# Binding across a greasy strand face with an acidic rim: notebook on an antibody Fv

The target is an SRPBCC domain-containing protein from a Rhodospirillaceae bacterium. The site mixes two kinds of chemistry. Strands offer a hydrophobic face edged with threonines, while a helix and the neighbouring loops bring several acidic residues close by. A binder has to cover the greasy part without stranding polar groups, and place its own charges where they meet opposite ones. The binder was an antibody Fv, with a heavy chain (H:) and a light chain (L:).

Whether a change helped, hurt or did nothing was calculated, as were all the structures; nothing here was measured.

Target sequence: MSNAPEITEAADSTRTLQVSRDFAVPVERLFAAWTDASQTCQWMGPKNVSCRIDRWDFQEGGDYVIVMLSAENKEHAAHGVFGTIDPPNRLTMSWIWQHEGEMQGVETFLDLKFTATTEGASELQLTHTMLPDGEMADAHSDGWQGALECLDAYLAE

Starting Fv, heavy then light chain: VH: QVQLVQSGAEVKKPGASVKVSCKASGYTFTNHLMHWVRQAPGQGLEWMGWISPLFDMTNYAQKFQGRVTMTRDTSISTAYMELSRLRSDDTAVYYCARRLGPRKRGAYRTFGYWGQGTLVTVSS VL: DIQMTQSPSSLSASVGDRVTITCRASQSIGNFLNWYQQKPGKAPKLLIYAGDKLQSGVPSRFSGSGSGTDFTLTISSLQPEDFATYYCQQYYGTKATFGQGTKVEIK

Numbering is sequential along each chain, not an antibody scheme. Residues without a prefix belong to the target. Each design was compared with the reference, meaning the best design so far, which at the outset was the starting Fv.

## CDR-L3 beside the Q98 loop

When L:Y92->I was put into the binder, predicted affinity for the target fell. In the reference, L:Y92 lay against Q98, a polar residue in a target loop. The model could not place the isoleucine with confidence, so its new contacts could not be read. Isoleucine lacks both the aromatic ring and the hydroxyl of tyrosine, which may make it a poorer neighbour for a polar side chain. The reference stayed as it was.

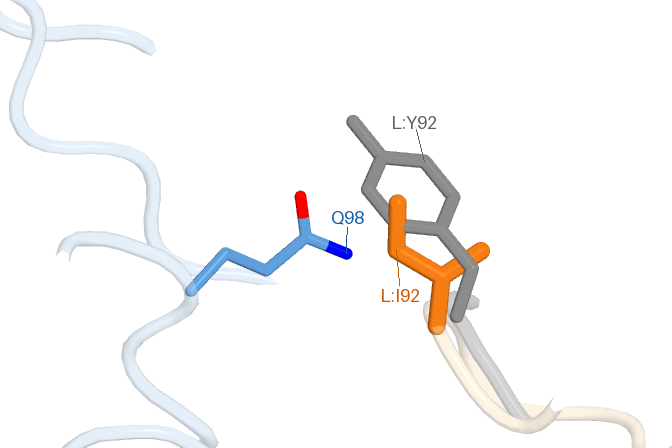
Close-up of L:Y92->I laid onto the earlier design's pose, with the old side chain gray, the new one orange and target residue Q98 blue. These views use one predicted model apiece and draw its polar contacts as dashes; the text follows the consensus of the predictions, so the two can differ.

## CDR-H1 and CDR-H2 at the V81 strand

As for H:H35->K + H:W50->L, the binder ended up binding worse, by prediction. H:W50, in CDR-H2, had covered V81 on a target strand, while H:H35, in CDR-H1, had no lasting contact with the target. Neither new side chain was placed confidently. Leucine has less surface than tryptophan to lay over a valine, and lysine adds a charge, so either change could have contributed; the pair was tested only together. The reference was kept.

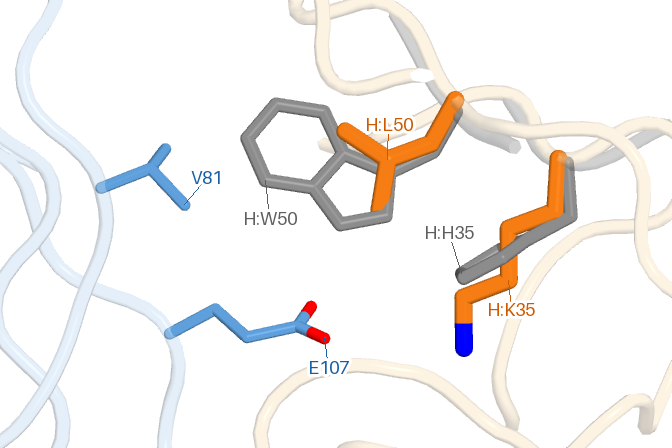
Close-up of H:W50->L and H:H35->K laid onto the earlier design's pose, with target residues V81 and E107.

## CDR-H3 at the E102 loop

Entry for the H:R105->E variant of this binder. Verdict: impaired binder, as modelled. H:R105 had rested against E102, an acidic residue in a target loop. The substitution put a negative side chain where a positive one had been, and the model gave it no reliable position. Repulsion between like charges is the likely reason. The arginine remained in the reference.

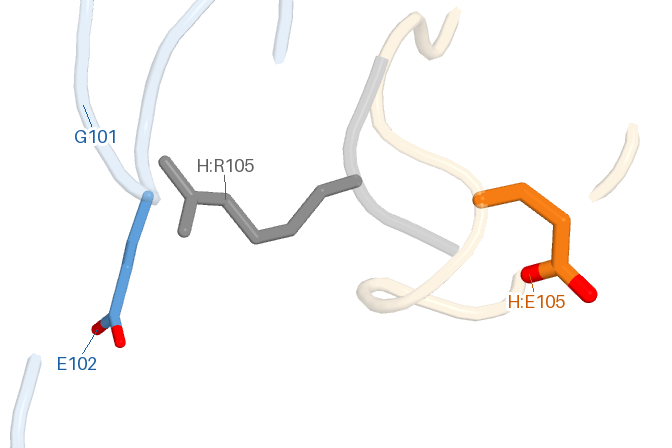
Close-up of H:R105->E, with target residues G101 and E102.

## CDR-H1 and CDR-H2 across D12, F109 and M130

Tried H:N31->Q + H:S52->L; binding to the target rose by a large margin, per model. H:N31 had hydrogen-bonded to D12 and lain against D12 and M130, whereas H:Q31 only grazed T14 and M130. H:L52 kept the contact with F109 that H:S52 had made. Around them, H:L33 exchanged E107 for M130, H:W50 reached F109 and H:F55 reached L110. H:R109 lost its packing on G105, and L:Y92 its contact with Q98.

More hydrophobic cover around F109 and M130 plausibly helped, since leucine is greasier than serine, but the two substitutions were not separated here. Both went forward in the new reference.

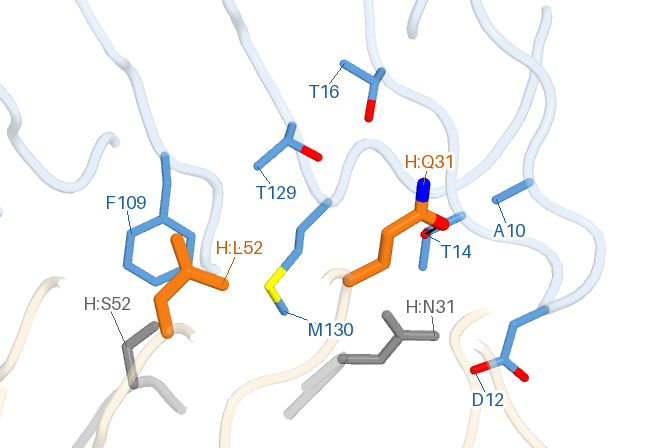
Close-up of H:N31->Q and H:S52->L, with target residues A10, D12, T14, T16, F109, T129 and M130.

H:F55->I likely favored complex formation, with a plain predicted gain. In the reference, H:F55 packed on T92, F109, L110, D111, T127 and T129, and its backbone hydrogen-bonded to R90. The isoleucine kept that backbone bond but packed only on T92 and D111. Nearby, H:Q31 gained packing on S13 and a backbone hydrogen bond to T14, while H:R105 lost a salt bridge with E102.

The contacts at position 55 do not explain the gain, because the smaller side chain touched less of the target. The firmer hold of H:Q31 may be part of it. H:I55 joined the reference.

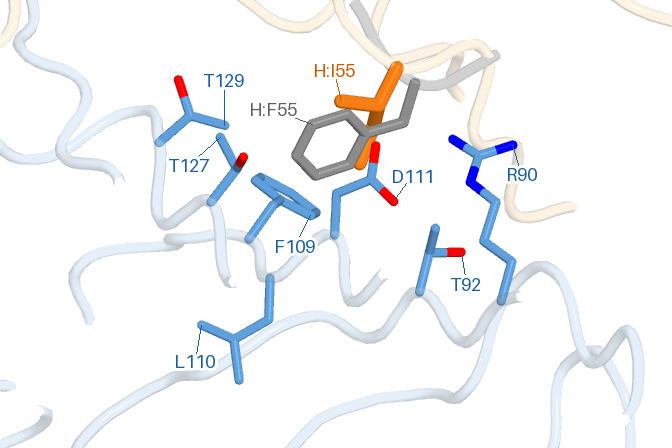
Close-up of H:F55->I, with target residues R90, T92, F109, L110, D111, T127 and T129.

All told, the H:Q31->N variant was predicted to bind the target more weakly. It restored the starting residue at this position while leaving H:L52 and H:I55 in place. H:Q31 had packed on S13 and T14 and hydrogen-bonded to T14 through both its backbone and its side chain. H:N31 made only marginal contact with A10, D12, T14 and M130. H:R98 also lost its salt bridge with D12, and H:R103 its packing on A11; H:H32 now bonded to the side chain of D12 rather than its backbone.

Asparagine carries the same amide on a shorter side chain, so reach is a reasonable explanation. Glutamine stayed in the reference.

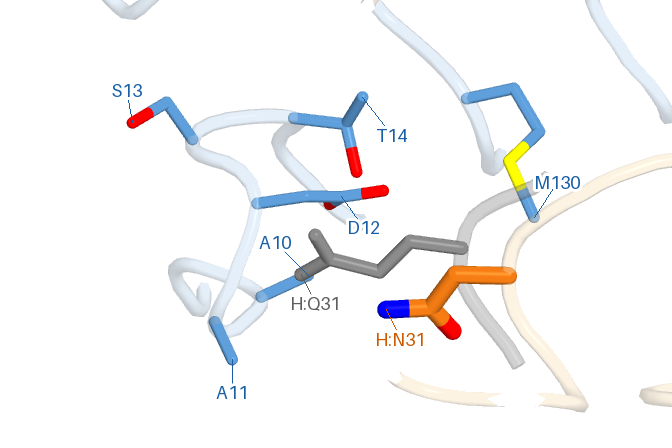
Close-up of H:Q31->N, with target residues A10, A11, D12, S13, T14 and M130.

## CDR-H3 near the helix and the V106 loop

When H:L100->Y was put into the binder, predicted affinity for the target held. Neither the leucine nor the tyrosine had a lasting target contact, which fits the neutral result. The one recorded change nearby was that H:R103 stopped packing on A11, and this carried no clear predicted cost. The reference kept leucine.

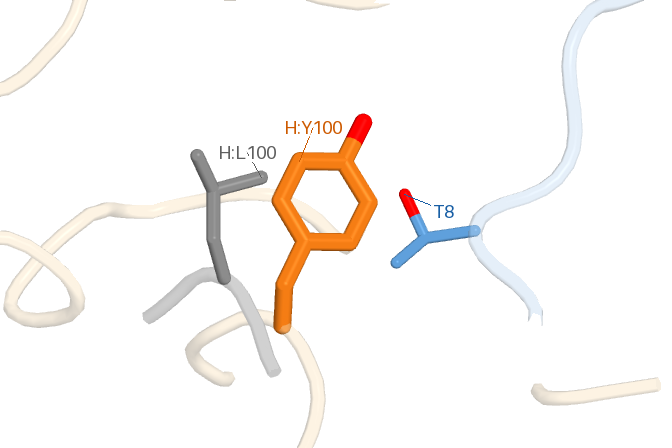
Close-up of H:L100->Y, with target residue T8.

As for H:Y108->R, the binder ended up binding about as well as before, by prediction. H:Y108 had packed on V106, in a target loop. H:R108 kept that contact and added P132. An arginine's long carbon chain can lie against nonpolar residues, which may be why losing the aromatic ring cost little. Tyrosine stayed in the reference.

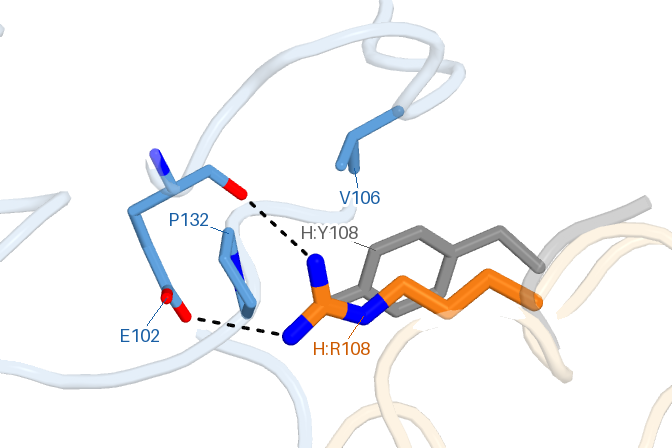
Close-up of H:Y108->R, with target residues E102, V106 and P132.

## CDR-L3 at E107

Entry for the L:Y91->E variant of this binder. Verdict: severely impaired binder, as modelled. L:Y91 had packed on E107 and hydrogen-bonded to it. The glutamate found no reliable position. The substitution removed the tyrosine's contacts and brought a negative charge towards an acidic target residue; both probably counted against it. L:Y91 was retained.

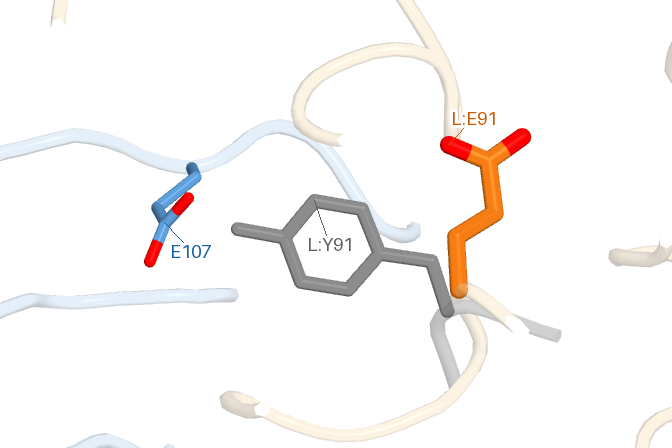
Close-up of L:Y91->E, with target residue E107.

## CDR-H2 at R90 and D111, and CDR-H1 at M130

Tried H:I55->V; binding to the target dropped, per model. H:I55 had packed on T92 and D111, with its backbone hydrogen-bonded to R90. H:V55 made only slight contact with R90 and D111. H:Q31 also lost its backbone bond to T14, although H:W50 gained V81 and H:R109 formed a salt bridge with E107.

Valine is slightly smaller than isoleucine, and the weaker packing probably reflects that. Yet the larger phenylalanine had also been predicted to do worse than isoleucine, so more bulk was not simply better. H:I55 stayed.

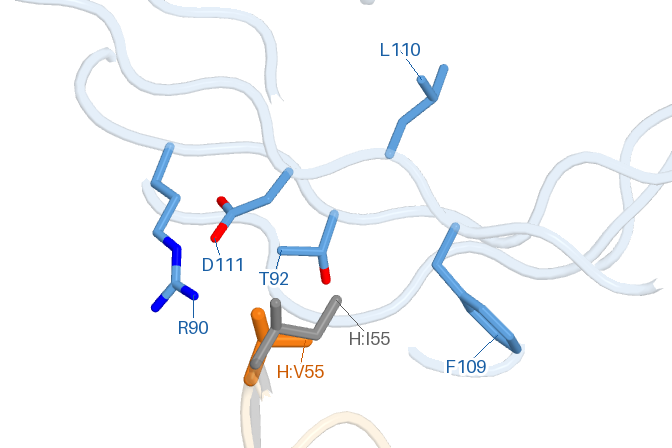
Close-up of H:I55->V, with target residues R90, T92, F109, L110 and D111.

H:L33->Y + H:R103->Q likely disfavored complex formation, with a large predicted loss. H:L33, in CDR-H1, had packed on F109 and M130. H:R103, in CDR-H3, had packed on A11 and used its side chain to hydrogen-bond to the backbone of A10. Neither replacement was placed with confidence. Tyrosine is bulkier and more polar than leucine, which may suit the greasy F109 and M130 surface less well, but the loss cannot be divided between the two substitutions. The reference was unchanged.

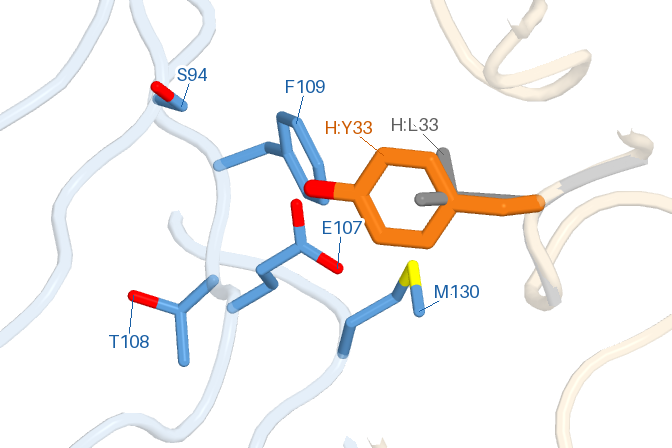
Close-up of H:L33->Y laid onto the earlier design's pose, with target residues S94, E107, T108, F109 and M130.

## CDR-L3 at E107, revisited

All told, the L:Y91->N variant was predicted to bind the target far more weakly. H:R109 formed a salt bridge with E107 and H:Y108 packed on G105, but L:N91 had no lasting target contact. H:Q31 also lost its packing on S13 and its bonds to T14.

Asparagine is uncharged, so repulsion cannot be the whole story at this position. Loss of the tyrosine's contact with E107 fits both the glutamate and the asparagine results. Tyrosine remained in the reference.

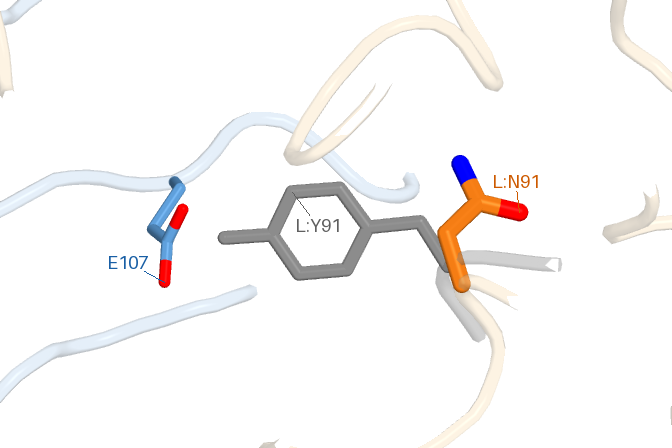
Close-up of L:Y91->N, with target residue E107.

## CDR-H3 at D12 and CDR-H2 at T129

When H:R98->H + H:R99->T was put into the binder, predicted affinity for the target fell sharply. H:R98 had formed a salt bridge with D12, while H:R99 had only brushed T14 and M130. Neither replacement held a lasting contact, and the whole binding pose shifted. H:Q31 gave up its packing on S13 and its earlier bonds to T14 for a different hydrogen bond to that residue.

Losing a positive charge opposite D12 is the likeliest cause, although the paired test leaves the share of H:R99 open. Both arginines stayed.

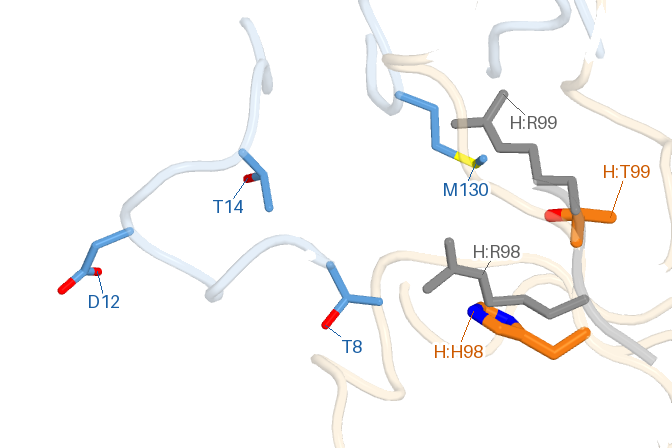
Close-up of H:R98->H and H:R99->T, with target residues T8, D12, T14 and M130.

As for H:L52->H, the binder ended up binding better, by a plain predicted margin. H:L52 had packed on F109 and M130. H:H52 kept both, added packing on T129 and hydrogen-bonded to it. H:L54 lost its own contact with T129.

Histidine is both aromatic and polar, so it could plausibly cover the hydrophobic residues while also satisfying the threonine. H:H52 entered the reference.

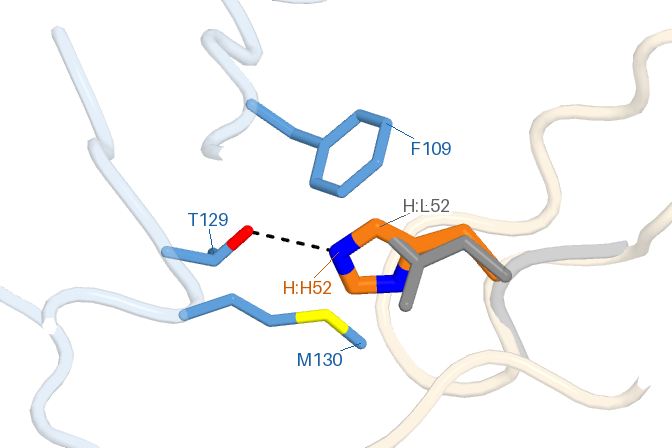
Close-up of H:L52->H, with target residues F109, T129 and M130.

## The resulting interface

The best design overall carried H:N31->Q, H:S52->H and H:F55->I relative to the start. It was predicted to bind far better than the starting Fv, with a confidently modelled interface.

Final Fv, heavy then light chain: VH: QVQLVQSGAEVKKPGASVKVSCKASGYTFTQHLMHWVRQAPGQGLEWMGWIHPLIDMTNYAQKFQGRVTMTRDTSISTAYMELSRLRSDDTAVYYCARRLGPRKRGAYRTFGYWGQGTLVTVSS VL: DIQMTQSPSSLSASVGDRVTITCRASQSIGNFLNWYQQKPGKAPKLLIYAGDKLQSGVPSRFSGSGSGTDFTLTISSLQPEDFATYYCQQYYGTKATFGQGTKVEIK

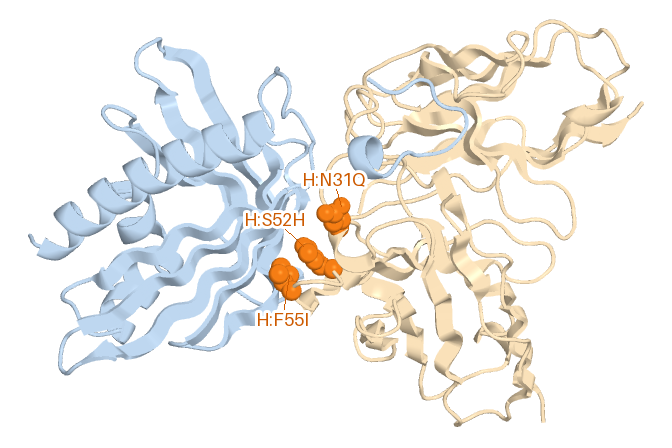
The whole final complex, with the target pale blue, the binder pale orange and the side chains that differ from the start shown as orange spheres.

## What this target wants from a binder

The predictions favored a binder that covered F109 and M130 and also answered the polar groups around them. At H:52, histidine did better than leucine, apparently by adding T129 to the same hydrophobic contacts. Leucine at H:33 packed on F109 and M130 in the final model; tyrosine there is a doubtful choice, though it was tested only alongside the loss of H:R103. H:W50 is worth keeping for its contact with this strand face, with similar doubt because it was changed together with H:H35.

At H:31, a side chain with glutamine's reach was favored over asparagine for holding S13 and T14. At H:55, isoleucine was favored over both phenylalanine and valine, which points to a medium-sized hydrophobic residue, for reasons the contacts only partly show.

The acidic residues favored positive or neutral partners. Arginine at H:98 paired with D12, and arginine at H:105 faced E102; a negative charge at H:105 is best avoided. Tyrosine at L:91 was favored at E107, where both glutamate and asparagine were predicted to be very costly. L:Y92 is also better kept than changed to isoleucine, although its contact with Q98 did not persist in the improved designs, so its role is unclear. H:100 and H:108 look more tolerant, at least to the substitutions tested.